# Mutating a nanobody against DdrOC

Our target is DdrOC, a bacterial transcriptional regulator of the helix-turn-helix type. The site we are looking at is a patch of helices and their connecting loops.

Here is the target: MESLAQRFGRVVRDMRVERGLSQVDFGERCGFYQTYLSRIENGRANPSLNAVEVIANALGVTVYQLFDRVRDS

And here is our starting binder, a 119-residue nanobody: QLQLVETGGGLVKPGGSLRLSCVVSGFYVSLAGMAWVRQAPGKELEWVSSIDAIEGDTYYEDSVKGRFTISTDNAKNTLYLQMSSLKPEDTAVYYCARLSFRGDEYSYWGQGTQVTVSS

Structure prediction before any mutation:
Amino acid sequence: MESLAQRFGRVVRDMRVERGLSQVDFGERCGFYQTYLSRIENGRANPSLNAVEVIANALGVTVYQLFDRVRDS
Amino acid sequence: QLQLVETGGGLVKPGGSLRLSCVVSGFYVSLAGMAWVRQAPGKELEWVSSIDAIEGDTYYEDSVKGRFTISTDNAKNTLYLQMSSLKPEDTAVYYCARLSFRGDEYSYWGQGTQVTVSS
């Protein structure tokens, strides 16, 4: 069974790729280090609520829309 | 809009202490690599200290090690530099900066705050 962190990370990566954003471009939008973004996308991190909000904003969606996508994944 | 605002500079006698603050908006210091960089009159920019808030690691240039402490207050979204045992050679404009995604350069800078250490 895929964990929530794994599902969240996969959805974030998919949405980033759909928008044509490299990890560098997306990470700069978020203000993240490269290793942290990589760990999030691979389901190896437990991002804080503030990190989730930053991610949603960088993707151009609300936190609710982001988690709707996670739910449907 | 990203904004970094340094405060807390001033004139202080040798041996004295001073605390610099950098209030940040537009990103979370708790999720970023942050640094203090200084420029003495007629000198090149010099890295002073860095903090990786995610890993909790702090780093210091050799001449300030044991005298300066970098820290954050995540609730206030603020970066600090506590300076003690100040020397005339610490005289400089001090800048707050965010490290780039790869950590090899500075993405954003503040306007700087002047620290002057003299008798």

Residues are numbered sequentially along each chain, rather than by an antibody scheme, and the binder's three recognition loops are CDR1, CDR2 and CDR3. Every structure, and every verdict on whether binding rises, falls or holds, is computed rather than measured. Each round mutates the best design so far, which we call the parent sequence. At the outset, the binder cannot be placed on the target with confidence.

## Round 1: Ser100→Ile

We begin in CDR3 with Ser100→Ile, at a serine whose contacts are unknown. Compared with the parent sequence, this mutation produces looser predicted binding. The placement remains uncertain, so contacts cannot tell us why. We keep serine.

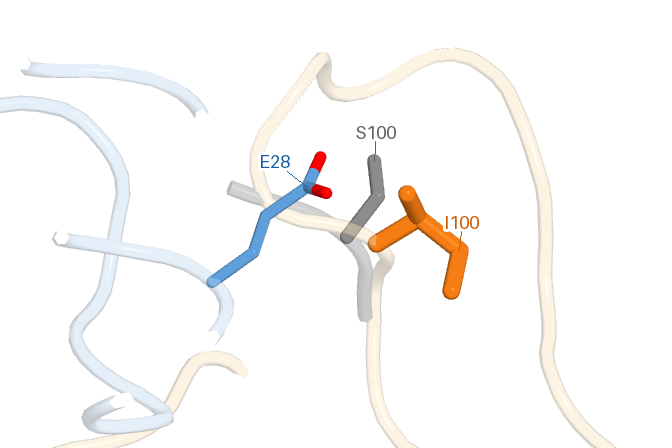
Ser100→Ile near target Glu28, with the old side chain gray, the new one orange and target residues blue. Each close-up shows one of several predicted models, with close polar atoms joined by dashes; the discussion ignores those that don't recur across predictions.

## Round 2: Phe27→Leu, Ala32→Leu and Met34→Leu

Now Phe27, Ala32 and Met34 in CDR1, none with known contacts, all become leucine. Bearing these substitutions, the binder is predicted to bind far more strongly, and it becomes the parent sequence.

We now have an interface to inspect. Leu27 rests against target Cys30 and Val54, Leu32 covers target Gly31, and Leu34 makes no lasting contact. Nonpolar packing plausibly helps, but we cannot credit any one leucine.

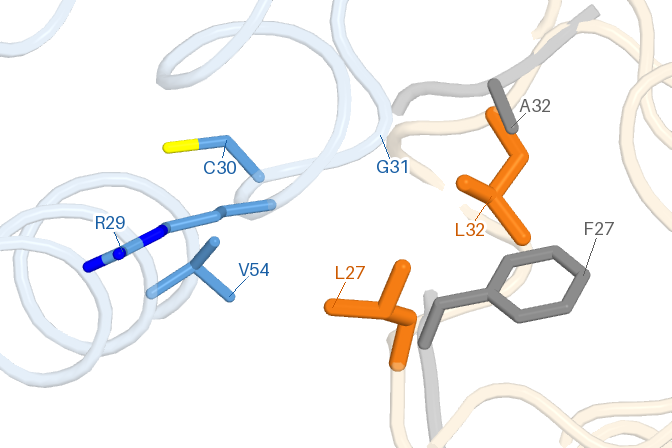
Phe27→Leu and Ala32→Leu beside target Arg29, Cys30, Gly31 and Val54.

## Round 3: Asp104→Val

Asp104 in CDR3 has no stable contact with the target. Applied to the parent sequence, Asp104→Val disfavors predicted binding. Valine makes no stable contact either, so the interface leaves this loss unexplained. Aspartate stays.

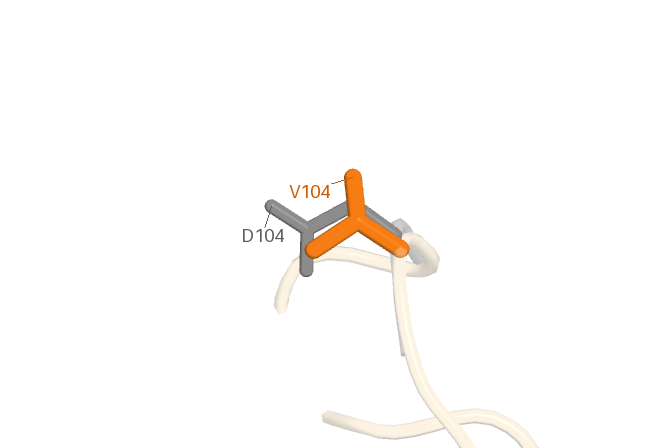
Asp104→Val, with no target residue close enough to draw.

## Round 4: Phe101→His

Phe101 in CDR3 nestles among target Gln23, Val24, Gly27, Glu28, Tyr33, Gln34 and Leu37, while its backbone hydrogen-bonds to Glu28 and Gln34. Phe101→His renders the modelled binder far less sticky, and it no longer has a reliable placement. The smaller, more polar ring probably fills this pocket poorly, and we keep phenylalanine.

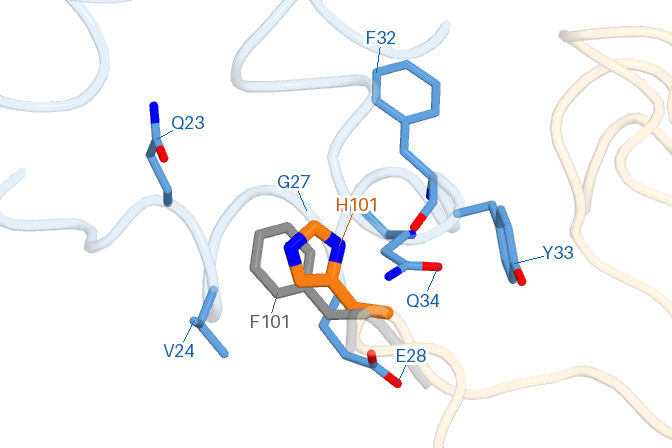
Phe101→His among target residues including Val24, Gly27, Glu28 and Gln34.

## Round 5: Gly33→Phe, Arg102→Thr and Gly103→Phe

Gly33 in CDR1 and Gly103 in CDR3 graze target Tyr33, and the binder's Arg102 grazes target Gln34. Turning both glycines into phenylalanine and the arginine into threonine produces roughly equivalent predicted binding.

Both new rings, along with binder Ile54, lean on target Tyr33, while Thr102 only brushes Gln34. However, Leu27 loses target Val54, and Leu31 loses target Asn50. Gains and losses may cancel, and the parent sequence stands.

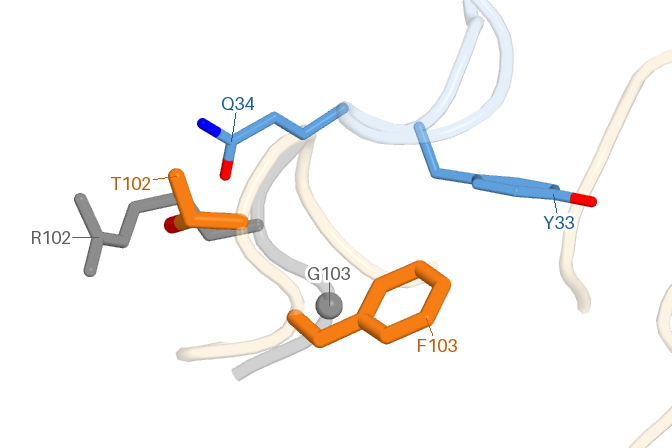
Arg102→Thr and Gly103→Phe beside target Tyr33 and Gln34.

## Round 6: Phe101→Tyr

Phe101→Tyr adds one hydroxyl to the ring in the pocket by target Val24 and Leu37. Bearing it, the binder is predicted to bind far less strongly, so we discard it.

Tyrosine gains hydrogen bonds to the target backbone at Thr35, Leu37 and Ser38, but stops packing against Gln23, Tyr33 and Gln34. Two CDR1 contacts go as well. Accommodating the hydroxyl seems to shift the fit, at a cost that extra hydrogen bonds do not repay.

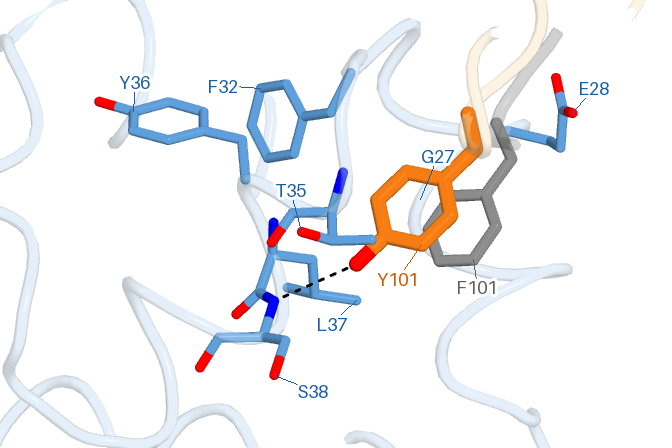
Phe101→Tyr among target residues including Phe32, Thr35, Leu37 and Ser38.

## Round 7: Leu27→Phe and Phe101→Tyr

Here the same pocket mutation comes with Leu27→Phe, where leucine touches target Cys30 and Val54. Applied to the parent sequence, the pair strongly disfavors computed binding, and neither is kept.

Phe27 lies against target Cys30 and Gly31, while Tyr101 packs as it did before. Given its effect alone, tyrosine is the likely cause.

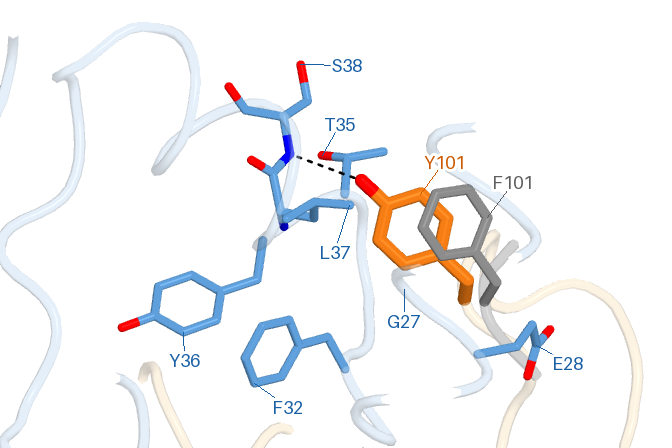
Phe101→Tyr near target Gly27, Glu28, Phe32, Thr35 and Leu37.

## Round 8: Leu27→Phe and Gly33→Tyr

We again take Leu27→Phe, by target Cys30 and Val54, now with Gly33→Tyr, where glycine skims the target's own Tyr33. Together they render the modelled binder stickier, and both enter the parent sequence.

Phe27 spans target Arg29, Cys30 and Gly31. Binder Tyr33 and Ile54 both meet target Tyr33, and binder Arg98 hydrogen-bonds to the backbone of target Phe32. Broader aromatic packing may explain the gain, though neither mutation is tested alone, and similar contacts brought no net benefit in round 5.

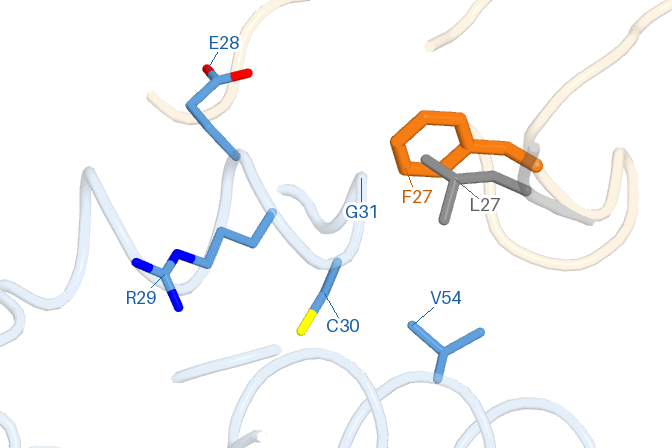
Leu27→Phe beside target Glu28 through Gly31 and Val54.

## Round 9: Phe101→Arg

Phe101 still occupies its pocket by target Val24, Gly27 and Leu37. Compared with the parent sequence, Phe101→Arg produces far looser predicted binding, with no dependable placement. A flexible, charged side chain is probably costly to bury here, and we drop it.

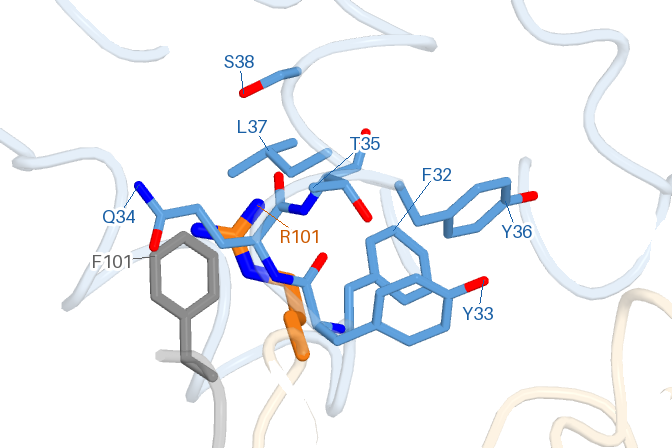
Phe101→Arg laid onto the earlier design's pose, with target Phe32 through Ser38.

## Round 10: Asp52→Ile

Asp52 in CDR2 touches target Tyr33 and hydrogen-bonds to it. Bearing Asp52→Ile, the binder is expected to bind less strongly, so aspartate stays.

Isoleucine retains the packing but cannot form that bond, and binder Phe27, Ile54 and Arg98 each lose a contact. The polar link may help seat this version of the binder.

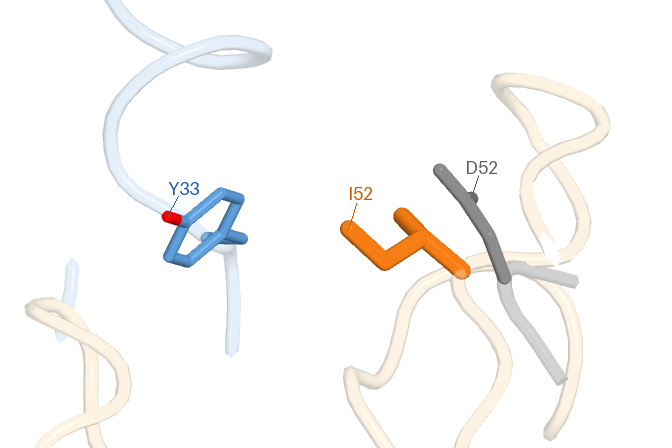
Asp52→Ile beside target Tyr33.

## Round 11: Tyr28→Pro and Arg102→Gly

Tyr28 in CDR1 lies on target Asn50 and Val54 and hydrogen-bonds to Glu53. Arg102 just brushes target Val24 and Gln34. Applied together, Tyr28→Pro and Arg102→Gly strongly disfavor predicted binding and are set aside.

No convincing complex emerges. Proline lacks both the aromatic ring and the hydroxyl, although either mutation could also disturb its loop.

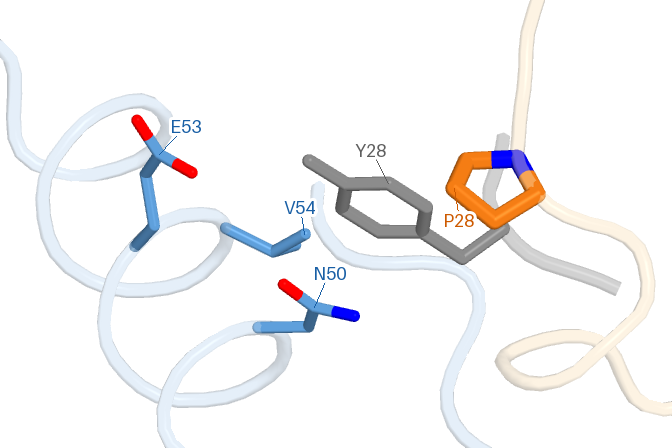
Tyr28→Pro beside target Asn50, Glu53 and Val54.

## Round 12: Tyr28→Ile and Phe101→Met

Next, two rings change: Tyr28, on the target helix carrying Glu53, and Phe101, in the pocket. Tyr28→Ile and Phe101→Met render the modelled binder far less sticky, and its position becomes uncertain. Hydrophobicity alone appears insufficient at one or both positions. The parent sequence stands.

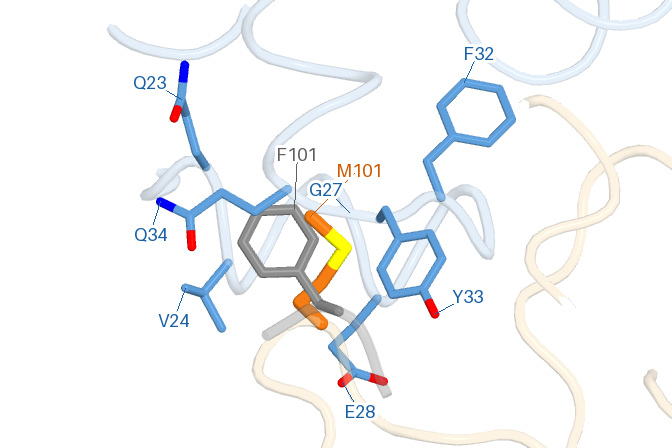
Phe101→Met among target residues including Val24, Gly27, Glu28 and Tyr33.

## Round 13: Tyr28→Pro and Leu32→Met

Within CDR1, Tyr28 meets target Asn50, Glu53 and Val54, and Leu32 covers target Gly31. Tyr28→Pro with Leu32→Met produces far looser predicted binding than the parent sequence, and we keep neither.

Again the binder cannot be placed reliably. Suspicion falls on the proline shared with round 11, but methionine may contribute.

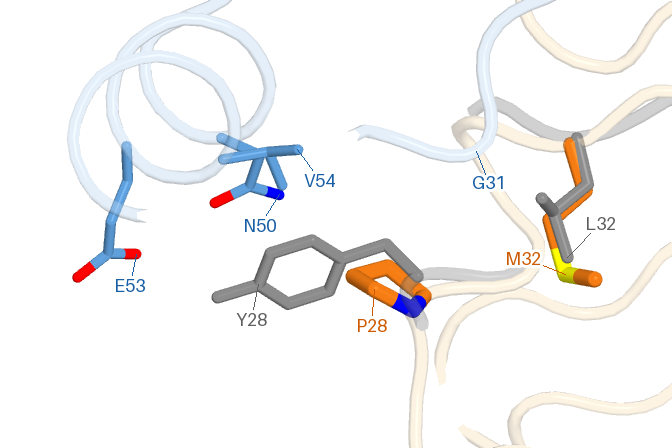
Tyr28→Pro and Leu32→Met with target Gly31, Asn50, Glu53 and Val54.

## Round 14: Tyr28→Thr

Now Tyr28, with those same three partners, changes alone. Bearing Tyr28→Thr, the binder is predicted to bind far less strongly.

Threonine makes only glancing contact with target Val54. It has a hydroxyl, but apparently lacks the reach to bring it to Glu53 or to cover the helix. Tyrosine stays.

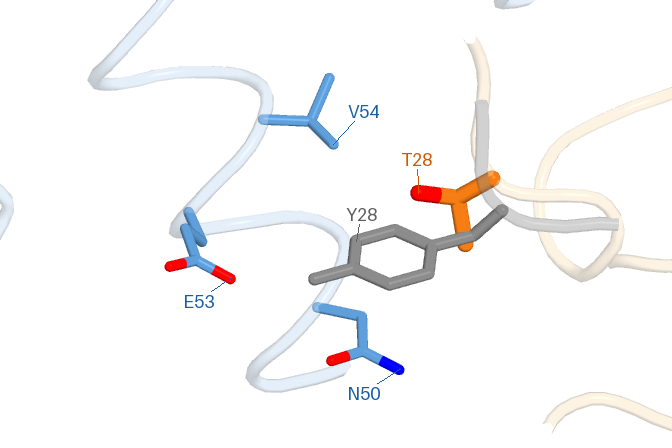
Tyr28→Thr beside target Asn50, Glu53 and Val54.

## Round 15: Ile54→Pro

Ile54 in CDR2 rests on target Tyr33 and Tyr36. Applied to the parent sequence, Ile54→Pro favors predicted binding, and we carry it forward.

Proline keeps only the Tyr36 contact. Elsewhere, Glu55 gains packing against target Arg39, Leu99 reaches target Tyr33, and the Arg102 backbone hydrogen-bonds to target Gln34. Phe27 leaves target Arg29, and Asp52 leaves target Tyr33, so the bond from round 10 seems dispensable here. Proline restricts the backbone and may hold CDR2 in a better-fitting shape.

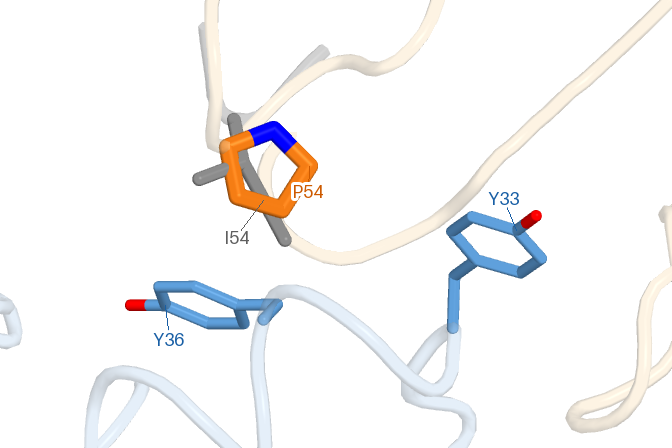
Ile54→Pro beside target Tyr33 and Tyr36.

## Round 16: Tyr28→Ile, Leu32→Ile and Glu55→Met

Tyr28 holds the target helix around Glu53, Leu32 covers target Gly31, and Glu55 in CDR2 forms a salt bridge with target Arg39. Changing the first two to isoleucine and the third to methionine renders the modelled binder far less sticky. None is kept.

Ile28 retains only Asn50, Ile32 still covers Gly31, and Met55 touches Arg39 without pairing charges. Losing two polar links probably hurts, though we cannot apportion the effect.

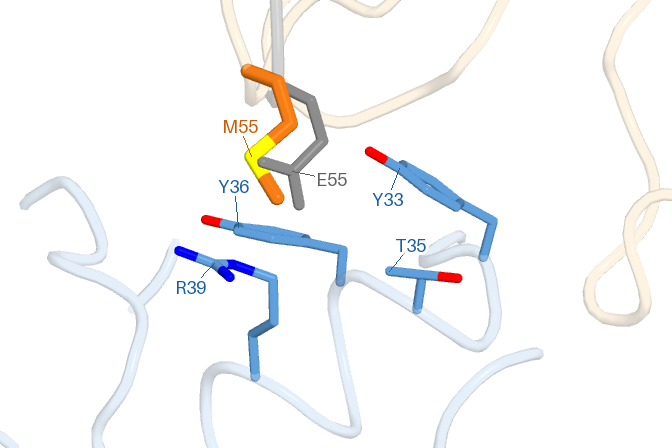
Glu55→Met with target Tyr33, Thr35, Tyr36 and Arg39.

## Round 17: Leu31→Ala, Phe101→Ser and Arg102→Leu

Leu31 in CDR1 sits against target Phe32, Ala51 and Val54. Phe101 fills its pocket, and Arg102 contacts target Val24 and Gln34. Together, Leu31→Ala, Phe101→Ser and Arg102→Leu produce far looser predicted binding, with no trustworthy placement.

Shrinking two hydrophobic side chains likely removes much of the packing, but the three effects are entangled. We keep the parent sequence.

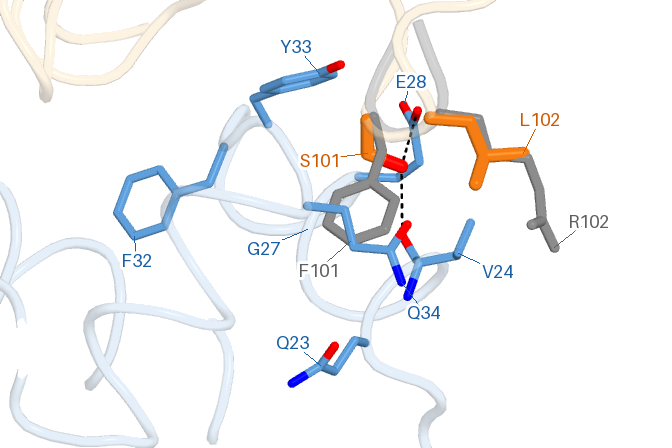
Phe101→Ser and Arg102→Leu among target residues including Val24, Glu28 and Gln34.

## Round 18: Tyr28→Asn

Tyr28→Asn puts a short amide where the ring meets target Asn50, Glu53 and Val54. Bearing this substitution, the binder is predicted to bind far less strongly, and we discard it.

Asparagine scarcely reaches Asn50, and distant contacts slip too, including the Phe101 backbone bond to target Glu28. This suggests that tyrosine helps orient the whole binder.

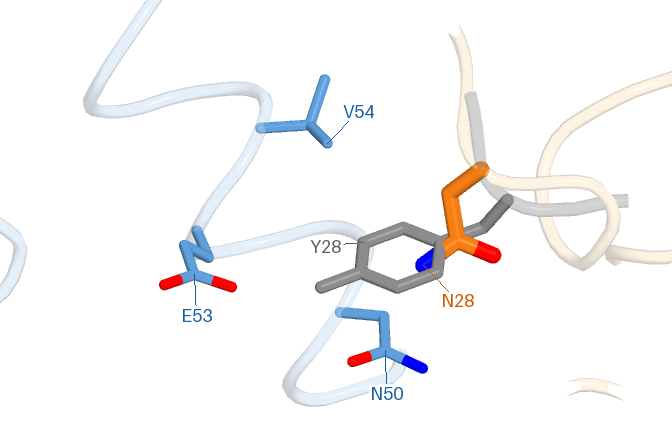
Tyr28→Asn beside target Asn50, Glu53 and Val54.

## The result: Ala32→Leu, Gly33→Tyr, Met34→Leu and Ile54→Pro

Our best design comes from round 15. It has a confidently modelled interface and far stronger predicted binding than the start. Four mutations remain, since position 27 has returned to phenylalanine.

Here is its sequence: QLQLVETGGGLVKPGGSLRLSCVVSGFYVSLLYLAWVRQAPGKELEWVSSIDAPEGDTYYEDSVKGRFTISTDNAKNTLYLQMSSLKPEDTAVYYCARLSFRGDEYSYWGQGTQVTVSS

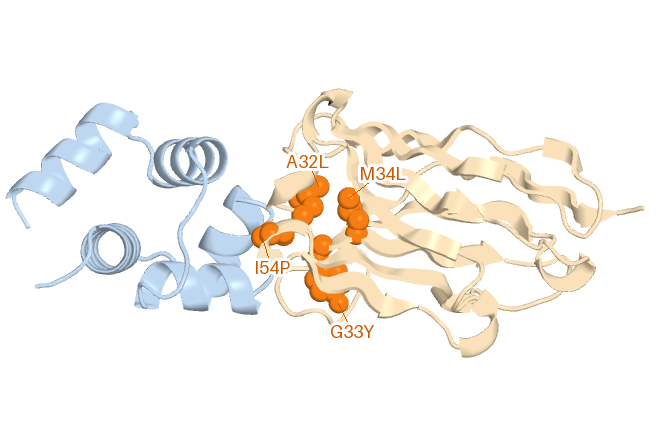
The final complex, with the target pale blue, the binder pale orange and side chains that differ from the start as orange spheres.

So what does this target want? Above all, the predictions favor two aromatic anchors on the binder. Phe101 supplies a nonpolar ring for the pocket around target Val24, Gly27 and Leu37. Tyr28 supplies a ring for target Asn50 and Val54, with a hydroxyl that reaches Glu53.

Around these, the favored design lays Phe27, Leu31, Leu32, Tyr33 and Leu99 over the target stretch from Cys30 to Tyr33, and sets Pro54 against target Tyr36. It also pairs charges, binder Glu55 with target Arg39 and binder Arg98 with target Glu28. Of these supporting residues, only proline has its benefit isolated.

The predictions argue against shortening binder Tyr28, against adding polarity or charge at Phe101, even one hydroxyl, and against the branched hydrophobic replacements tried at Asp52, Ser100 and Asp104. They favor keeping both anchors seated and building the rest of the fit around them.